# Minibinder mutations against 5-carboxymethyl-2-hydroxymuconate Delta-isomerase

The target is 5-carboxymethyl-2-hydroxymuconate Delta-isomerase from Thiomicrorhabdus.

Target sequence: MPHIILEYSQDTIPDNVVKTMVSSAYDAVKSTGLFDEANLKVRAHPVTHYQLGLLDCGFIHVMCRIHSGKTDEQKRLLTQTVLKNLEGLFKGSVVITVEVVDMDKSTYAKALVSGES

Starting binder sequence: SEVEELFADINATPEEKAEAIRQARKLAEEALREHGGEAGEAMAYYYYFFYYNRLRRRLRRRQ

A model of the two together, with the target as the first chain:
């Protein structure tokens, strides 16, 4: 159920770093203990056109899409843990933001589609 | 090397390139110590790439 989606500045974060970035976010979310690891889904989208107010650097924005029902304390643990793990990785060179977006549990659907032949 | 190739296409003075590489190397060595393995090498390359782009952007502004 948790979908962790990273948007990042493509011109400042080369492709060979993206795998490490995704793994760092995955490990951070897993470490909170808030979710069944089997349901954790992490992906990254490159952004080619962006502007950051007065800053001349790259960015990483993380949207944590989770089922509704977590407390504000649990959400804060999630965002702070993800932020801290990425800060440990990208020291002093990128603007990192993390948010939580509640998803309506009653309208969420999931299936594993088997490719047996 | 990948670092030498990365900085080879910049029309900057040898002194400017040397300073950018020095700054990048400092952070790259920290990344290798802290993370190790593939992650450490990826982050080391990231810092060289970061200072390369920073230098390239500076040169465009000089016109």
């Amino acid at each position: 159920m948790p979908h962790i989606i990273l948007e990042y500045s493509q011109d400042t974060i080369p492709d060979n770093v993206v795998k490490t970035m995704v793994s760092s976010a995955y490990d951070a979310v897993k470490s909170t203990g808030l979710f069944d690891e089997a349901n954790l889904k992490v992906r990254a989208h490159p952004v080619t056109h962006y502007q950051l107010g007065l800053l001349d650097c790259g960015f990483i924005h993380v949207m944590c899409r989770i089922h509704s029902g977590k407390t504000d304390e649990q959400k804060r643990l999630l965002t702070q843990t993800v932020l801290k793990n990425l800060e440990g990785l990208f020291k002093g060179s990128v603007v990192i933001t993390v948010e939580v977006v509640d998803m309506d549990k009653s309208t969420y659907a999931k299936a594993l589609v088997s490719g047996e032949s | 090397s990948e670092v030498e190739e990365l900085f080879a296409d910049i029309n900057a003075t040898p002194e400017e390139k040397a300073e950018a590489i020095r700054q990048a190397r400092k952070l790259a060595e920290e990344a290798l110590r802290e993370h190790g393995g593939e992650a450490g090498e990826a982050m080391a390359y990231y810092y060289y790439f970061f200072y390369y782009n920073r230098l390239r952007r500076r040169l465009r502004r000089r016109q």

All structures and effects on binding reported here come from computation, and none from experiment.

## Design 1

The predicted affinity conferred by mutating binder alanine 8 to serine and phenylalanine 49 to tyrosine exceeds that of the parent, here the starting binder. Position 8, in helix 1, has no persistent contact with the target before or after. In helix 3, Phe49 rests against the target's loop residues Asp11, Thr12 and Pro14. Tyr49 stays against Thr12 and Pro14 and forms a hydrogen bond to the Asp11 backbone. The added hydroxyl is the likelier source of the gain, although neither mutation is tested alone. Both are carried forward.

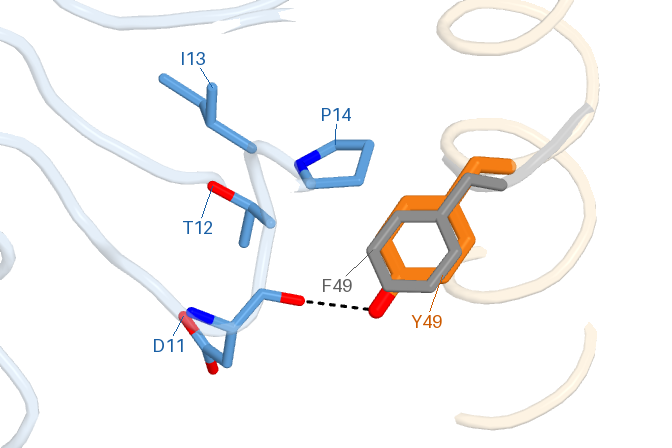
Phenylalanine 49 to tyrosine beside target residues Asp11 to Pro14, with the old side chain in gray, the new one in orange and the target's residues in blue. Each close-up shows one of several predicted models, with close polar atoms joined by dashes; the description keeps to bonds found in a majority of the models.

## Design 2

Relative to the parent, glutamate 30 to isoleucine with phenylalanine 50 to tyrosine is predicted to make a poorer binder. In the parent, Glu30 in helix 2 forms a salt bridge with target Lys91, and Phe50 in helix 3 lies against target Ser93. The variant cannot be placed reliably on the target, so its contacts are unknown. Isoleucine cannot pair with a lysine's charge, but the tyrosine may also contribute. The parent is retained.

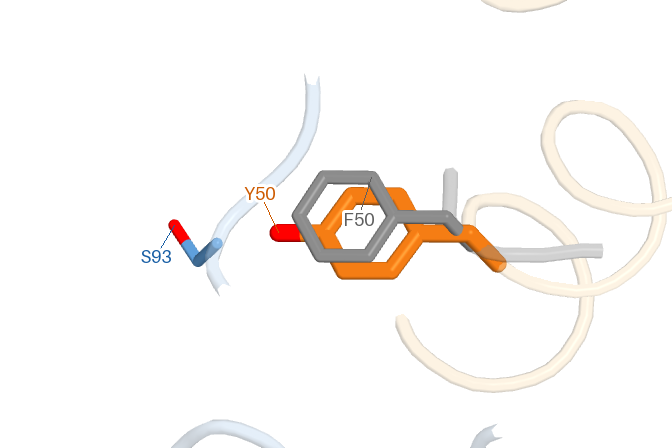
Phenylalanine 50 to tyrosine, shown with target Ser93.

## Design 3

The modeled complex suggests that tyrosine 47 to tryptophan with phenylalanine 50 to leucine greatly tightens binding versus the parent. Tyr47, in helix 3, hydrogen-bonds to the backbone of target Leu89 and Phe90 and lies against Phe90 and Lys91. Trp47 gives up that bonding but extends across target Phe90, Lys91 and Ser93. Leu50 keeps the contact with Ser93, and binder Asn53 gains a hydrogen bond to the target's Asp11 backbone. The broad indole may cover this patch better, perhaps helped by a smaller neighbor at position 50. The pair is carried forward.

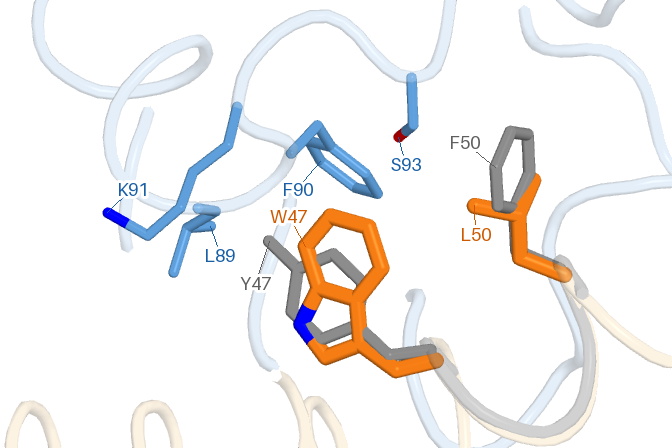
Tyrosine 47 to tryptophan and phenylalanine 50 to leucine, with target Leu89, Phe90, Lys91 and Ser93.

## Design 4

Judged against the parent, the asparagine 53 to tyrosine variant has a firmer predicted hold on the target. Asn53, in helix 3, offers only its hydrogen bond to the backbone of target Asp11. Tyr53 also hydrogen-bonds to Asp11 and lays its ring against target Asp11 and Thr12. The gain probably comes from adding packing surface while keeping a polar group for this loop. This design becomes the parent.

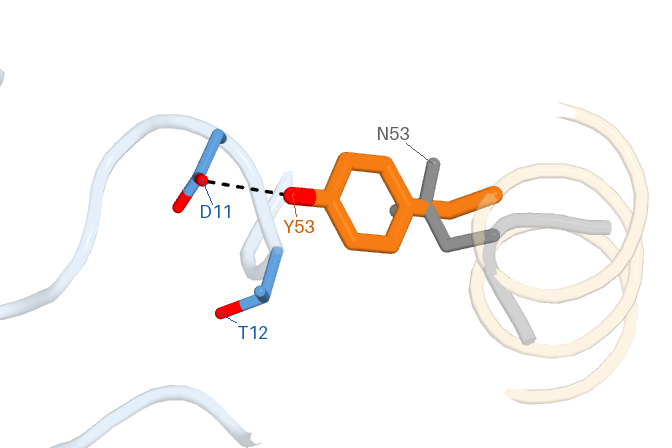
Asparagine 53 to tyrosine beside target Asp11 and Thr12.

## Design 5

Tryptophan 47 to glutamine with leucine 50 to tyrosine is a probable large impairment in the model. Gln47 only grazes target Lys91, where the indole covers Phe90, Lys91 and Ser93. Tyr50 meets target Ser93 more fully than Leu50, whose contact in this parent is faint. However, binder Tyr46 loses its packing and hydrogen bond with Ser93 while gaining contact with target Pro14, and binder Tyr45 leaves target Asn16. Removing the indole, crowding Tyr46, or both could explain the loss. Neither mutation is kept.

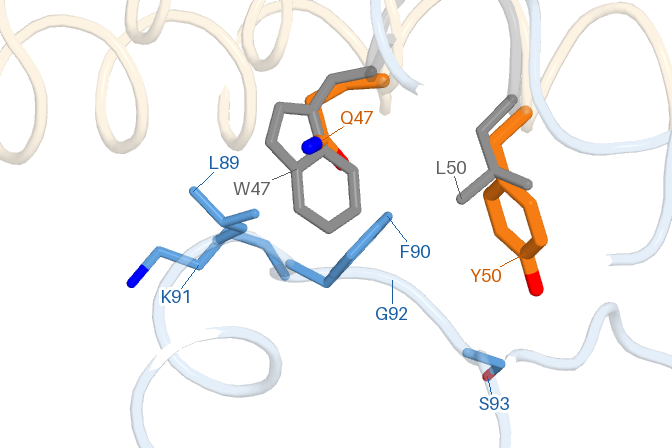
Tryptophan 47 to glutamine and leucine 50 to tyrosine, with target residues Leu89 to Ser93.

## Design 6

The alanine 39 to proline variant is expected to bind much less strongly than the parent. Ala39, early in helix 3, just brushes target Thr20, and Pro39 makes no lasting contact. The binder shifts on the target, and its Met43 loses contact with target Val17. Proline restricts the backbone and lacks an amide hydrogen, so it may disturb the placement of the helix that carries most of the interface. The parent stands.

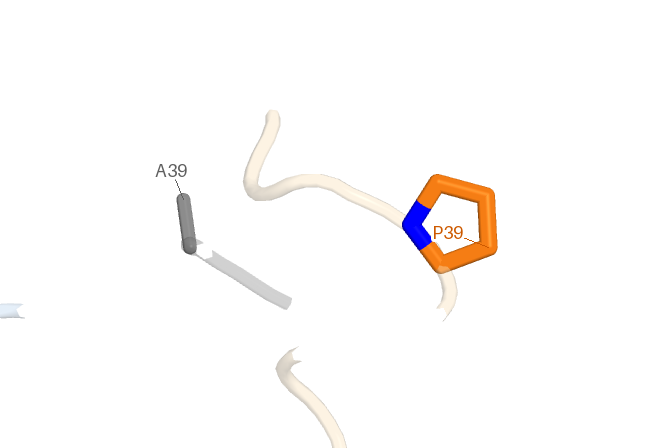
Alanine 39 to proline, with the old binder laid onto the new pose and no target residue near enough to draw.

## Design 7

The computed affinity conferred by arginine 57 to lysine roughly equals that of the parent. Both side chains reach from helix 3 to form a salt bridge with the target's loop residue Asp56. Either positive group appears adequate for this pairing. With no clear gain, Arg57 stays.

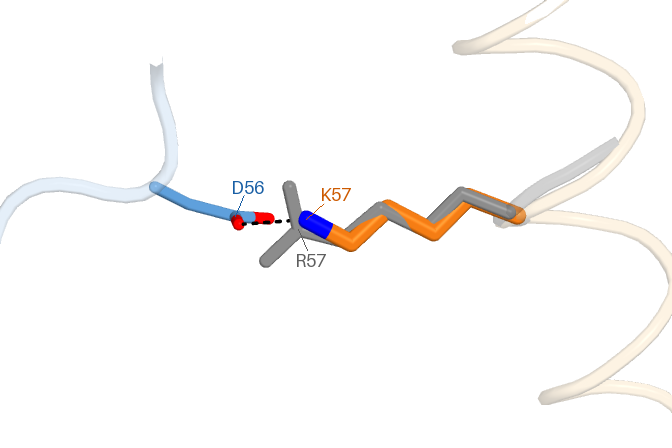
Arginine 57 to lysine, shown with target Asp56.

## Design 8

Relative to the parent, tyrosine 46 to methionine makes a far poorer predicted binder. Tyr46, in the middle of helix 3, nestles against target Ile13, Val17, Phe90 and Ser93 and hydrogen-bonds to Ser93. With methionine, no dependable binding arrangement emerges. Methionine is hydrophobic but has neither the flat ring nor the hydroxyl, which suggests that hydrophobicity alone is insufficient here. The mutation is discarded.

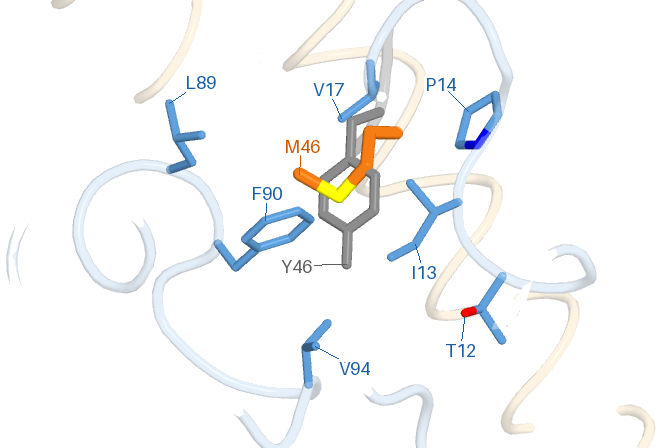
Tyrosine 46 to methionine among target residues including Ile13, Val17 and Phe90.

## Design 9

The modeled complex suggests that glutamate 34 to aspartate with alanine 39 to asparagine leaves binding about the same as the parent's. In helix 2, the shorter Asp34 preserves the salt bridge to target Lys91. Asn39 replaces a marginal contact with target Thr20 by packing and a hydrogen bond. These additions bring no net benefit, and the contacts do not show why. The parent is unchanged.

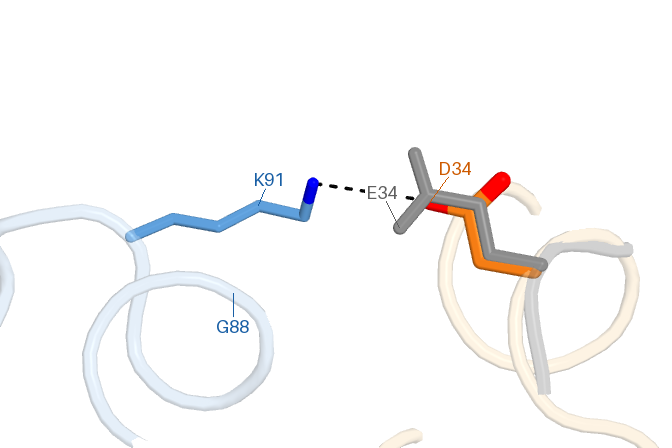
Glutamate 34 to aspartate near target Gly88 and Lys91.

## Design 10

Judged against the parent, the variant with alanine 42 to tyrosine and tyrosine 53 to histidine has a much looser predicted hold. Ala42, in helix 3, lightly contacts target Asn16, Val17 and Thr20, whereas Tyr42 leans on Asn16 alone. His53 keeps the packing and hydrogen bond with target Asp11 but loses Thr12, and binder Arg57 gains packing against target Asp56. A bulky ring may fit poorly at position 42, or the smaller ring at 53 may cover too little. Both mutations are dropped.

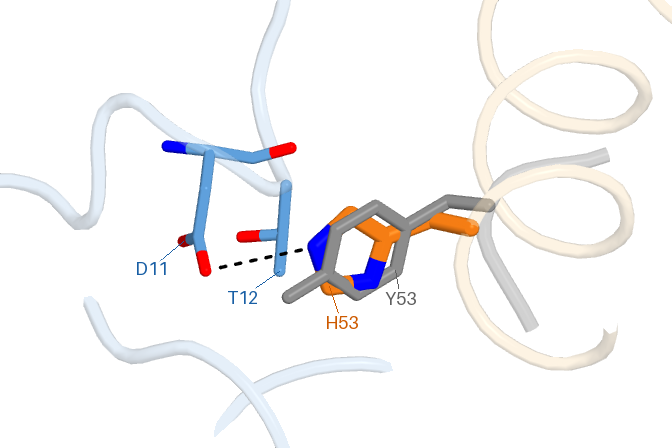
Tyrosine 53 to histidine beside target Asp11 and Thr12.

## Design 11

Tyrosine 46 to lysine with arginine 57 to alanine is, by prediction, a probable severe impairment. The variant's position on the target is uncertain. Lysine brings a charge to the site that Tyr46 occupies against target Ile13, Val17 and Phe90, and alanine cannot form a salt bridge to target Asp56. Design 8 suggests that losing Tyr46 could suffice, leaving the cost of Ala57 unknown. The parent is kept.

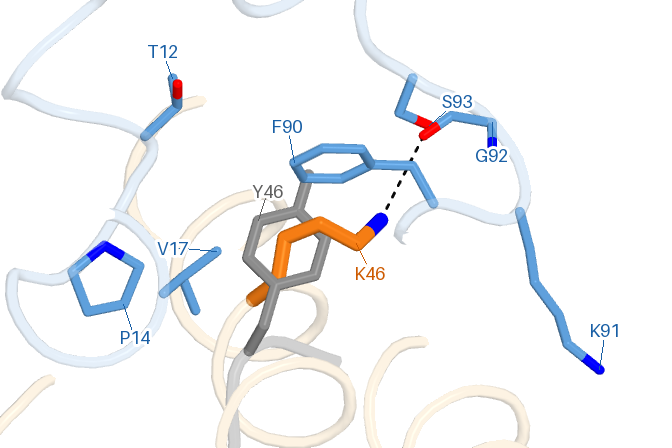
Tyrosine 46 to lysine, with target residues including Val17, Phe90 and Ser93.

## Design 12

The variant with tyrosine 45 to leucine and tyrosine 53 to phenylalanine is expected to bind far less strongly than the parent. Tyr45, in helix 3, lies against target Pro14 and Asn16, while Leu45 only skims Asn16. Phe53 has no hydroxyl to bond with target Asp11, retains only a faint contact there and loses Thr12. Both sites lose contact, so the decline cannot be assigned to either. Both tyrosines stay.

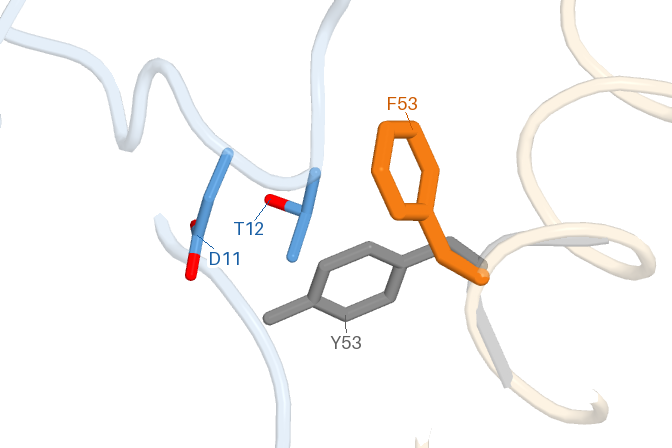
Tyrosine 53 to phenylalanine beside target Asp11 and Thr12.

## Design 13

The predicted affinity conferred by histidine 35 to tyrosine and tyrosine 53 to arginine trails far behind the parent's. In the parent, His35 in helix 2 contacts target Leu89, and Tyr53 engages target Asp11 and Thr12. The variant yields no trustworthy complex. Arginine could in principle pair with Asp11, but it may replace the ring poorly, or Tyr35 may be too large beside Leu89. Neither mutation is carried forward.

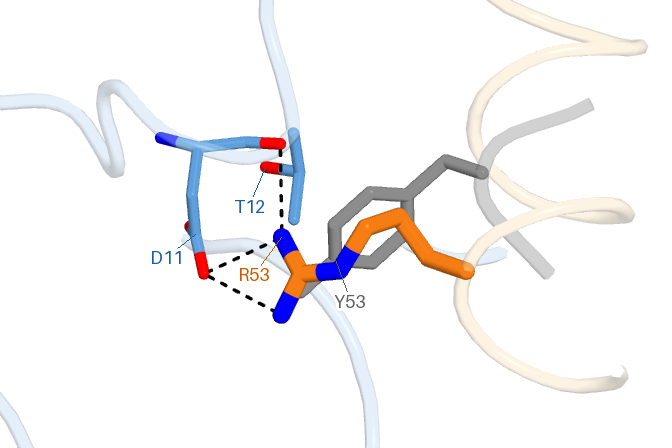
Tyrosine 53 to arginine, shown with target Asp11 and Thr12.

## Design 14

Relative to the parent, tyrosine 45 to threonine with arginine 61 to lysine is predicted to make a much poorer binder. How the variant sits on the target is unresolved. Threonine is short and a weak helix former, and is unlikely to cover target Pro14 and Asn16 as Tyr45 does. Lysine keeps the charge that Arg61, late in helix 3, uses to pair with target Asp56. Position 45 is therefore the likelier cause, though it is not isolated. The parent remains.

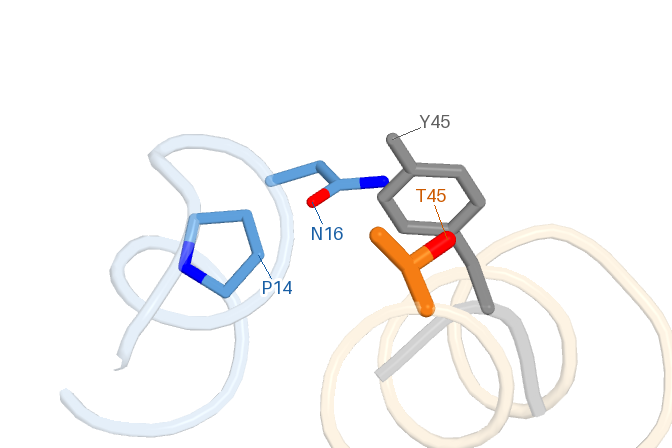
Tyrosine 45 to threonine near target Pro14 and Asn16.

## Design 15

The modeling suggests that tyrosine 46 to phenylalanine with arginine 57 to phenylalanine greatly loosens binding versus the parent. No reliable placement is found. Phe46 keeps the ring but lacks the hydroxyl that bonds to target Ser93, and Phe57 has no charge to offer target Asp56. The result is consistent with a need for that hydroxyl, but the lost charge could also account for it. Both mutations are discarded.

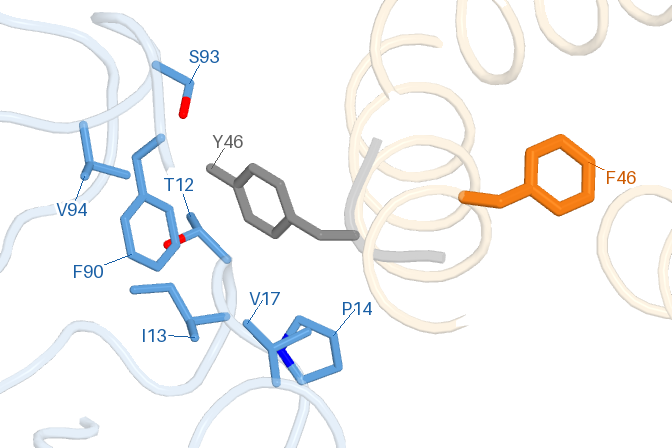
Tyrosine 46 to phenylalanine, with the variant laid onto the earlier design's pose among target residues including Ile13, Val17, Phe90 and Ser93.

## Design 16

Judged against the parent, the tyrosine 49 to alanine variant has a far looser computed hold on the target. Ala49 still touches target Pro14 but loses the contact with Thr12 and the hydrogen bond to the Asp11 backbone. Binder Tyr53 also loses its bond to Asp11, and binder Met43 separates from target Val17. Tyr49 thus appears both to grip the loop and to steady neighboring contacts. It is retained.

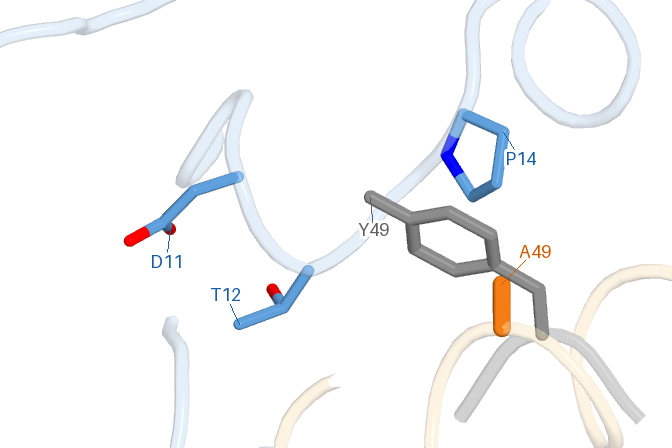
Tyrosine 49 to alanine beside target Asp11, Thr12 and Pro14.

## The best design and what the target favors

Design 4 is the best overall. It differs from the start by Ser8, Trp47, Tyr49, Leu50 and Tyr53, has a confidently modeled interface and is predicted to bind far more strongly.

Final binder sequence: SEVEELFSDINATPEEKAEAIRQARKLAEEALREHGGEAGEAMAYYWYYLYYYRLRRRLRRRQ

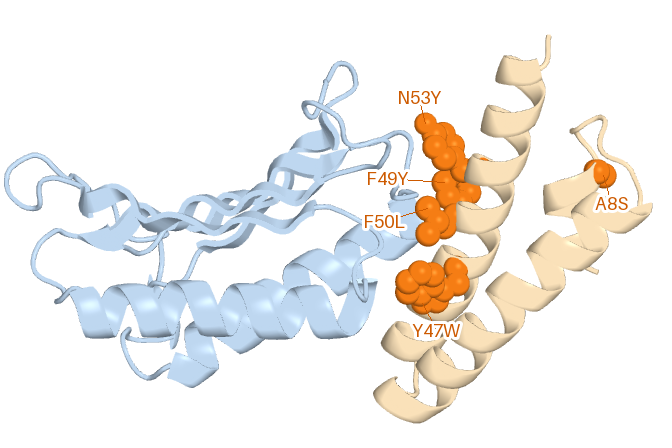
The final complex, with the target in pale blue, the binder in pale orange and the side chains that differ from the start as orange spheres.

The predictions favor an aromatic face on binder helix 3. Tyr46 covers target Ile13, Val17 and Phe90 and bonds to Ser93, while Tyr49 and Tyr53 combine ring packing with hydrogen bonds along the target's Asp11 to Pro14 loop. Single mutations support tyrosine at each of these positions. Evidence from paired mutations also favors Trp47 over target Phe90, Lys91 and Ser93, with leucine at 50, and Tyr45 against target Pro14 and Asn16. Binder Met43, never varied, supplies hydrophobic contact with target Val17, Thr20, Leu89 and Phe90, and binder His35 also meets Leu89.

Around this core, the models pair an acidic side chain at binder position 34 with target Lys91, and basic ones at 57 and 61 with target Asp56. Aspartate at 34 and lysine at 57 appear tolerated. The predictions disfavor proline at 39 and replacing the interface aromatics with smaller or nonaromatic side chains. Tyrosine at 35, 42 or 50 and loss of the charge at 30 or 57 also merit caution, although each occurs only alongside another mutation.